Designing a minibinder for a helix-turn-helix protein

The target is a helix-turn-helix type 11 domain-containing protein from Bacillales.

Target sequence: MDGKDRANMEQTRRHEGSTRQTILTLLKTRGPSHAGYLARTLGMTEMGVRRHLNTLEKDGFVELSVVRQPMGRPSHVYTLTEASAALFPSNYHTLTLDLLDELDDRQVIDQVFEGRKRKLLERYGPRMSEKSLEQRVQELAAIQNKGGYMVEVEAHSVEGYVFNEYNCPIARVADRYQQACQCELELFRQLLGTRVERTECLAKGGGRCSYQIGSQVSADE

Starting binder sequence: MEPLTREENRIYLGQLYRAAYARFEARQGRSPSFRELKEAAREFERDYPEPLEVIPEHLRAQR

Co-folded model of the target and the binder:
């Protein structure tokens, strides 16, 4: 394949991806939409738009909904899924900080974060039941990875693990309110039912948040 | 397009990995390993080449 053919194939792929991203933006800005509306808006055939919508549906970002109407046929609209939220900018950290900043009493702030920890324990605690430490560490990694923490686990023995988080989705809040990180550490201790110590911190300029789980990692091995 | 700042790049990477995770789950019906997630993110960037945070500026205005 020569350089011209490779460049043409890359241009086609970029155009296809850009079209799908434009459809996502239209669904975000205009709300639930029929394929016909999207096709007219994009200057495309309805079949071409449906092909992209099928890909977006397979990718988990769009779903088809049936809307009942008082008269006529049910309408078929495409809507963004909850998973599509990852594709768009978010500013919830600003609202969260604005609300937390209105609390003057440290005890109240601490109670807010403690309450969040309790809710997370209620939600995830059952997933740890009757599992080995190894299984619970993998469950915690799955929970955190779905939340965007980018977790890699290093096993150093049957009872010793290093749990690395390379991203913190709540970093903007945790940077100002250290209670977030303190509650996360205690959450991990309770979910895993063993010793957990934080050994590196993203908030202190590290490249990741690292936790030592269980038996201390031996300097020998 | 101007280069992303360090904070903007960190936000983009977070969005990329969450989007790639969601797509992997939808396609495979299971959670990815970390190695699989890294590969899924690279594939996602090829299939969705525009930076996610370049969604219209008026949606990002905070002032």
């Amino acid at each position: 394949m020569d350089g011209k053919d490779r460049a043409n194939m890359e241009q086609t792929r970029r155009h296809e991806g850009s079209t799908r991203q434009t459809i996502l933006t239209l669904l975000k800005t205009r709300g639930p939409s029929h394929a016909g509306y999207l096709a007219r808006t994009l200057g495309m055939t309805e079949m071409g738009v449906r092909r992209h919508l099928n890909t977006l549906e397979k990718d988990g970002f769009v779903e088809l909904s049936v809307v009942r109407q008082p008269m006529g046929r049910p309408s078929h609209v495409y809507t963004l899924t909850e998973a599509s939220a990852a594709l768009f900018p978010s500013n919830y950290h600003t609202l969260t900080l604005d609300l937390l900043d209105e609390l003057d009493d440290r005890q109240v702030i601490d109670q807010v974060f403690e309450g969040r920890k309790r809710k997370l324990l209620e939600r995830y605690g059952p997933r740890m039941s009757e599992k080995s430490l190894e299984q619970r560490v993998q469950e915690l990694a799955a929970i955190q990875n779905k939340g965007g923490y980018m977790v890699e686990v290093e096993a150093h023995s049957v009872e010793g693990y290093v749990f690395n988080e390379y991203n913190c989705p709540i970093a903007r809040v945790a940077d100002r309110y250290q209670q977030a990180c303190q509650c996360e550490l205690e959450l991990f201790r309770q979910l895993l039912g063993t010793r957990v110590e934080r050994t590196e911190c993203l908030a202190k300029g590290g490249g990741r948040c690292s936790y030592q789980i269980g038996s201390q990692v031996s300097a020998d091995e | 397009m101007e280069p992303l700042t360090r904070e903007e790049n960190r936000i983009y990477l977070g969005q990329l990995y969450r989007a790639a995770y969601a797509r992997f789950e939808a396609r495979q019906g299971r959670s990815p390993s970390f190695r699989e997630l890294k590969e899924a993110a690279r594939e996602f960037e090829r299939d969705y080449p525009e930076p996610l945070e370049v969604i219209p500026e008026h949606l990002r205005a905070q002032r």

All structures and binding outcomes here are computed predictions, not measured results.

1. Binder H58, in helix 3, has no steady contact with the target. What does H58Q do? The modelled interface is essentially unchanged, so the starting design remains the baseline, the best design so far. Glutamine also finds no partner, which probably explains the tie.

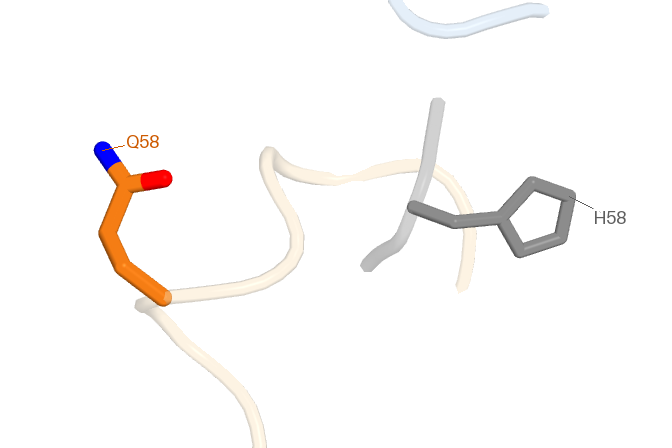
H58Q, with the old binder overlaid on the new pose, the old side chain gray and the new one orange; target residues, otherwise blue, are too distant to be drawn. Each close-up shows one of several predicted models, with close polar atoms joined by dashes; a bond that most other predictions lack is treated as absent in the text.

2. Binder R10, in helix 1, only grazes target N167 and A171. How does R10H fare? It outperforms the baseline in silico and is kept. Histidine hydrogen-bonds to target N167 and the backbone of C168, and nestles against both, as well as A171 and L202. Nearby, binder R6 gains a salt bridge to target D175. The compact, polar ring seems to fit a site that the long arginine could not use.

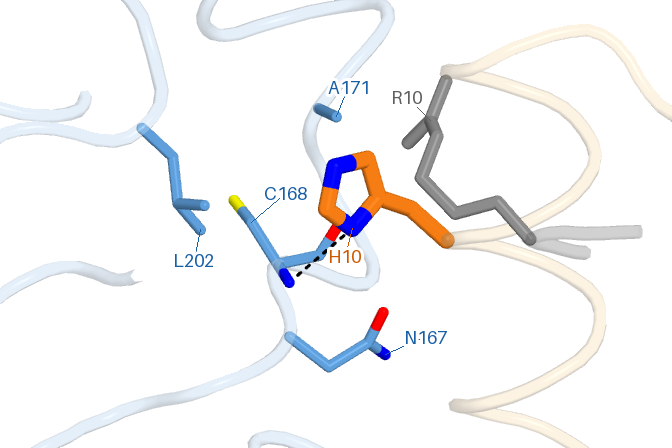
R10H beside target N167, C168, A171 and L202.

3. In helix 1, binder R23 lies against target D59 and F61 and forms a salt bridge with D59. What follows from R23E? The result is a far poorer predicted binder, and R23 stays. Glutamate touches the same neighbors but puts a negative charge beside target D59, while binder Y48 loses contact with target L56 and F61. Turning attraction into repulsion is the likely cause.

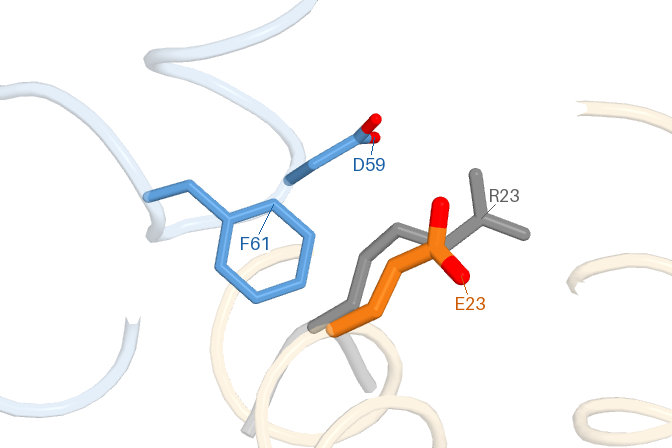
R23E beside target D59 and F61.

4. Binder M1, at the chain's start, makes no lasting contact, while E7 in helix 1 touches target R172 and sits near the like charge of D175. What happens with M1Q and E7D together? The calculation shows no clear preference, and neither edit is kept. Q1 remains unengaged, and D7 has the same target neighbors as E7. Shortening the acid presumably leaves the local charge balance as it was.

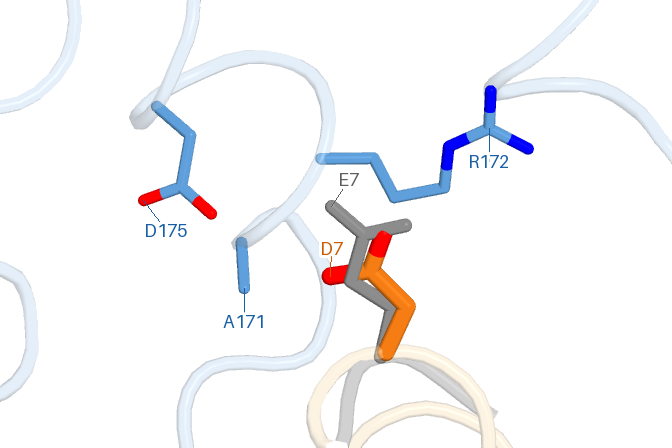
E7D beside target A171, R172 and D175.

5. Binder E50, in helix 3, rests against target S18 and Q21, with a backbone hydrogen bond to Q21. Does E50Q change the prediction? It performs about like the baseline in silico and is set aside. Glutamine gives up the packing but retains the backbone bond, suggesting that the charge here matters little.

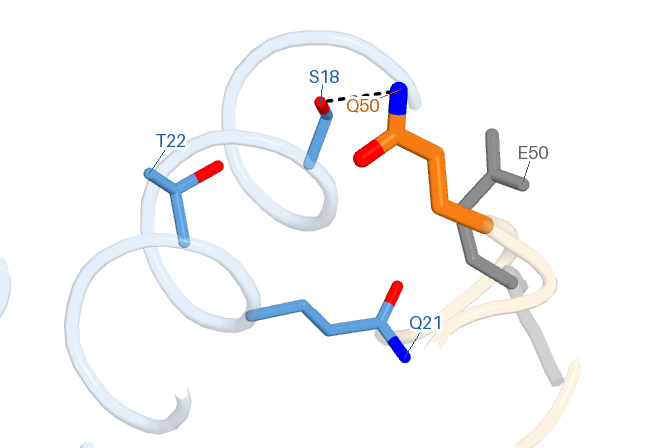
E50Q beside target S18, Q21 and T22.

6. What if E50I puts a hydrophobic side chain at that same binder position, next to target S18 and Q21? Predicted binding again holds level, and E50 stays. Isoleucine has no steady target contact, so even the backbone bond appears dispensable.

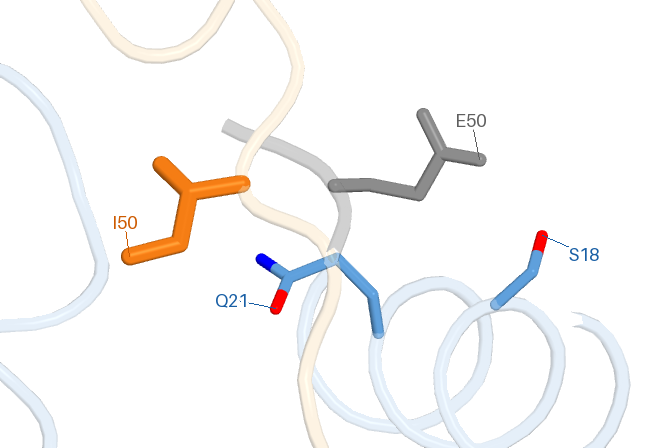
E50I with target S18 and Q21.

7. Binder Y17, in helix 1, leans on target M150. How does Y17I compare? The calculation rates the two about equally, leaving the baseline in place. Isoleucine touches target G148 and M150, and binder K38 reaches M150 as binder L13 loses it. A branched hydrophobic side chain can apparently stand in for the ring.

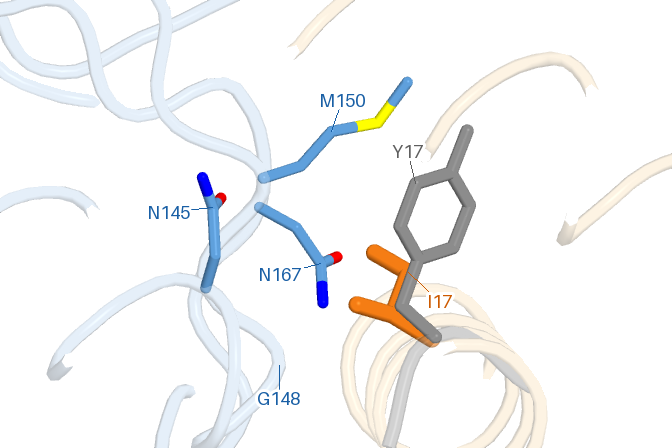
Y17I beside target N145, G148, M150 and N167.

8. One helical turn along, binder Y21 contacts target N145 and K146. What is the effect of Y21L? The modelled interface is about as good as before, and the edit is dropped. Leucine meets the same target residues, so this packing does not seem to require an aromatic ring.

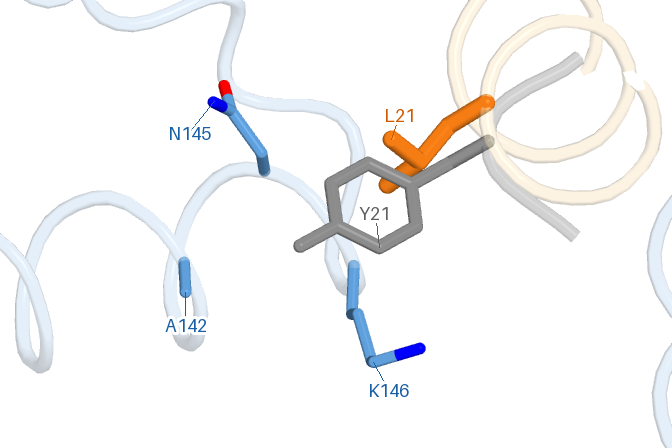
Y21L beside target A142, N145 and K146.

9. Binder E7 still sits by target R172 and the acidic D175, while binder F34, in helix 2, covers target M150, V151 and E152. How do E7Y and F34W fare together? The pair is favored by the calculation, and both join the baseline. Y7 lies along target A171, R172 and D175 and hydrogen-bonds to D175. W34 keeps the phenylalanine's contacts and extends to target Y166. Relief of charge repulsion and a broader aromatic surface could each help, but this step cannot separate them.

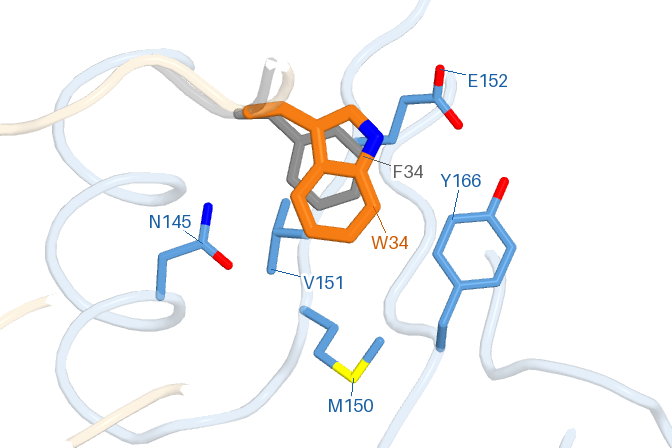
F34W beside target M150, V151, E152 and Y166.

10. In helix 1, binder A19 lightly brushes target F61, A86 and L87, and binder A26 just reaches target K58, D59 and G60. What comes of A19Y with A26Q? The modelled interface deteriorates, so both alanines stay. Y19 does contact target F61, A83, A86 and L87, hydrogen-bonding to the backbones of A83 and A86, and Q26 bonds to the backbone of target K58. However, binder R23 loses its packing against target D59 and F61, and binder Y21 loses its bond to target A142. The added bulk may disturb more valuable interactions, though neither edit can be blamed alone.

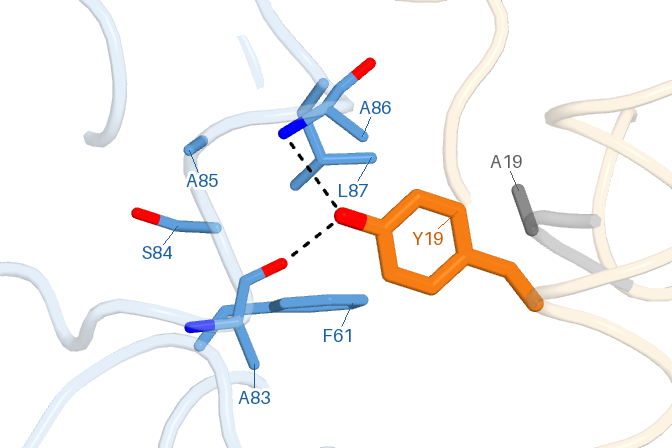
A19Y beside target F61, A83, A86 and L87.

11. Binder R18, in helix 1, rests on target G147. Where does R18D leave the design? It underperforms in silico by a wide margin and is discarded. Aspartate only skims target A86. Binder Y7 and H10 both lose contact with target A171, and H10 also loses its backbone hydrogen bond to target N167. The short acid probably cannot span the gap that arginine crosses, which may unsettle the helix.

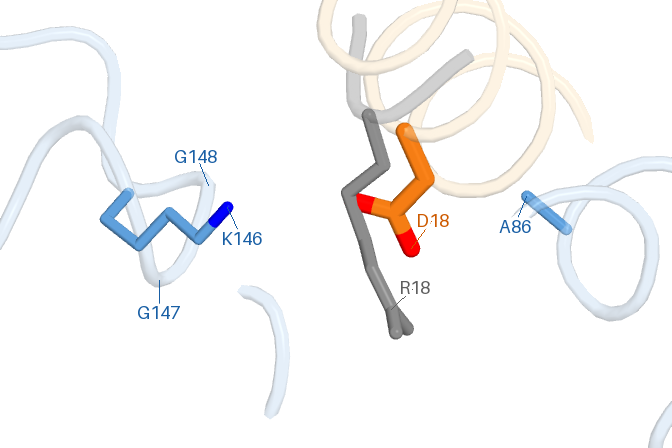
R18D with target A86, K146, G147 and G148.

12. Binder E53, in helix 3, touches target P89. Does trimming it with E53A matter? The variant is a comparable predicted binder, and the baseline stands. Alanine hardly reaches the proline, suggesting that this contact contributes little.

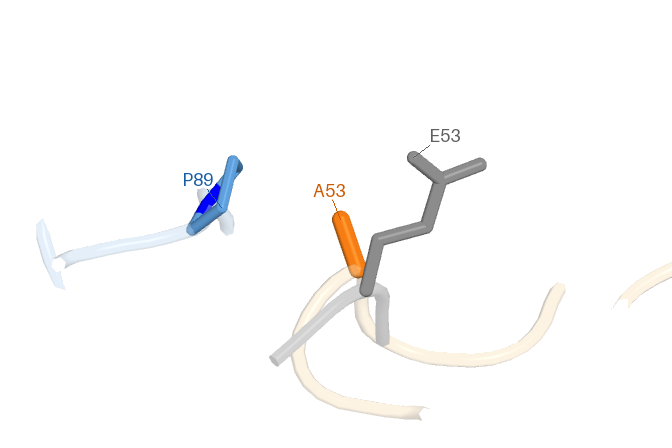
E53A beside target P89.

13. Binder Y7 contacts target A171, R172 and D175, while binder Y48, in a loop, touches target Q21, L56 and F61 and hydrogen-bonds to D59. What do Y7N and Y48L do together? The calculation neither favors nor disfavors them, and both tyrosines stay. N7 still touches target A171 and R172 and preserves the hydrogen bond to D175, so it may substitute for tyrosine. L48 has no steady partner, and the contacts do not explain why that loss is tolerated.

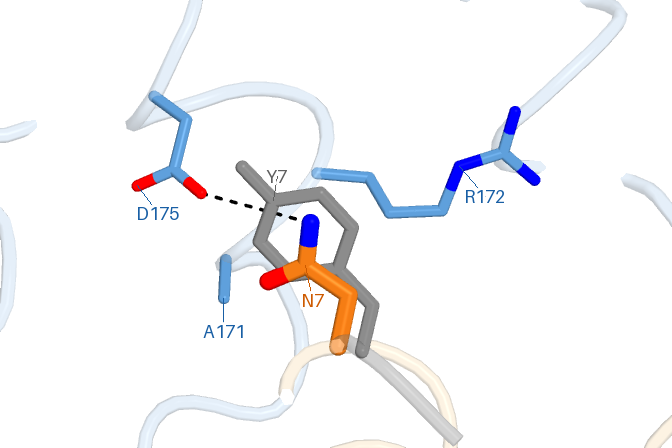
Y7N beside target A171, R172 and D175.

14. Binder P49 begins helix 3, against target R14 and G17. How does P49L turn out? It roughly matches the baseline in silico and is not carried forward. Leucine makes no lasting target contact, while binder R46 now touches target R13. The proline's contacts may be minor, or offset by shifts elsewhere.

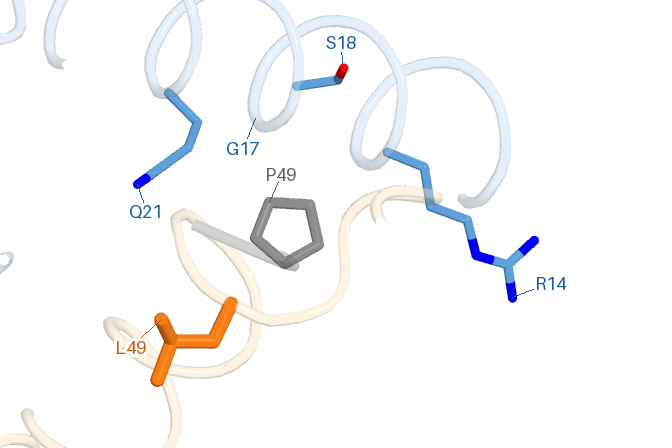
P49L with target R14, G17, S18 and Q21.

15. Binder P56, in helix 3, has no steady target contact in the baseline. What does P56K bring? It gives a better predicted binder and becomes the baseline. Lysine has no steady partner either, so direct contacts do not explain the gain. Elsewhere, binder Y48, P51 and V54 pick up target R20, Q21 and P89 respectively, while binder R6 loses its salt bridge to target D175. Replacing the rigid proline may let this end of the binder settle differently.

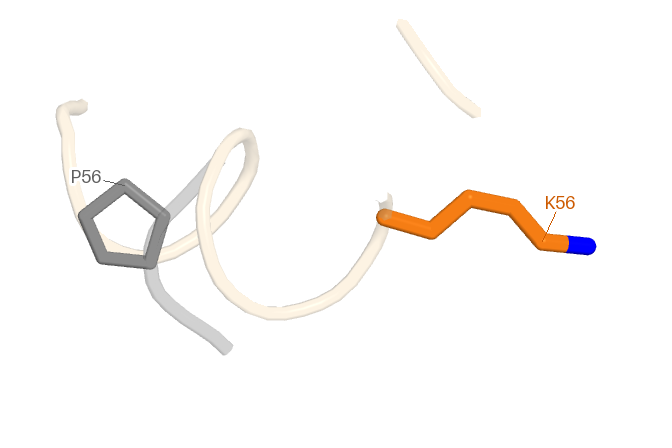
P56K, with the old binder overlaid on the new pose and no target residue near enough to be drawn.

The best design overall carries E7Y, R10H, F34W and P56K. It far outperforms the start in silico, and its interface is predicted with confidence.

Final binder sequence: MEPLTRYENHIYLGQLYRAAYARFEARQGRSPSWRELKEAAREFERDYPEPLEVIKEHLRAQR

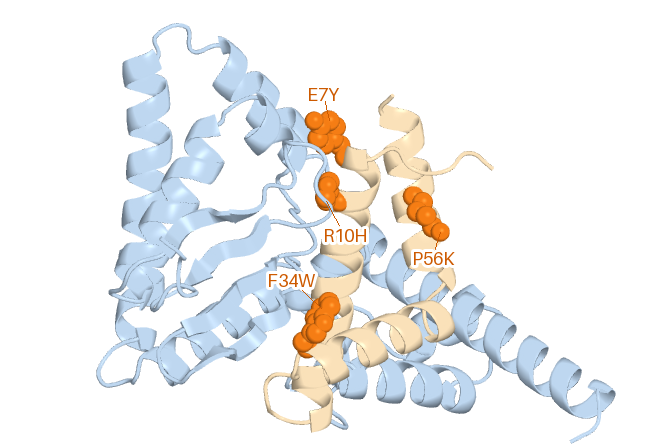
The final complex, with the target pale blue, the binder pale orange and the side chains that differ from the start as orange spheres.

Against this target, the predictions favor a binder anchored through helix 1. They prefer histidine at position 10, hydrogen-bonding to target N167 and C168, with arginine at 18 reaching target G147 and arginine at 23 pairing with target D59. They also favor, as a pair, a neutral hydrogen-bonding residue at binder position 7 near target D175 and a large aromatic at 34 over target M150 and Y166. At binder position 56, lysine is preferred to proline, probably for an indirect reason.

Binder positions 17 and 21 tolerate the aliphatic side chains tried, and the edits at 49, 50, 53 and 58 make little predicted difference. The calculations argue against acids at binder positions 18 and 23, and against enlarging 19 and 26 together, even when the larger side chains add hydrogen bonds.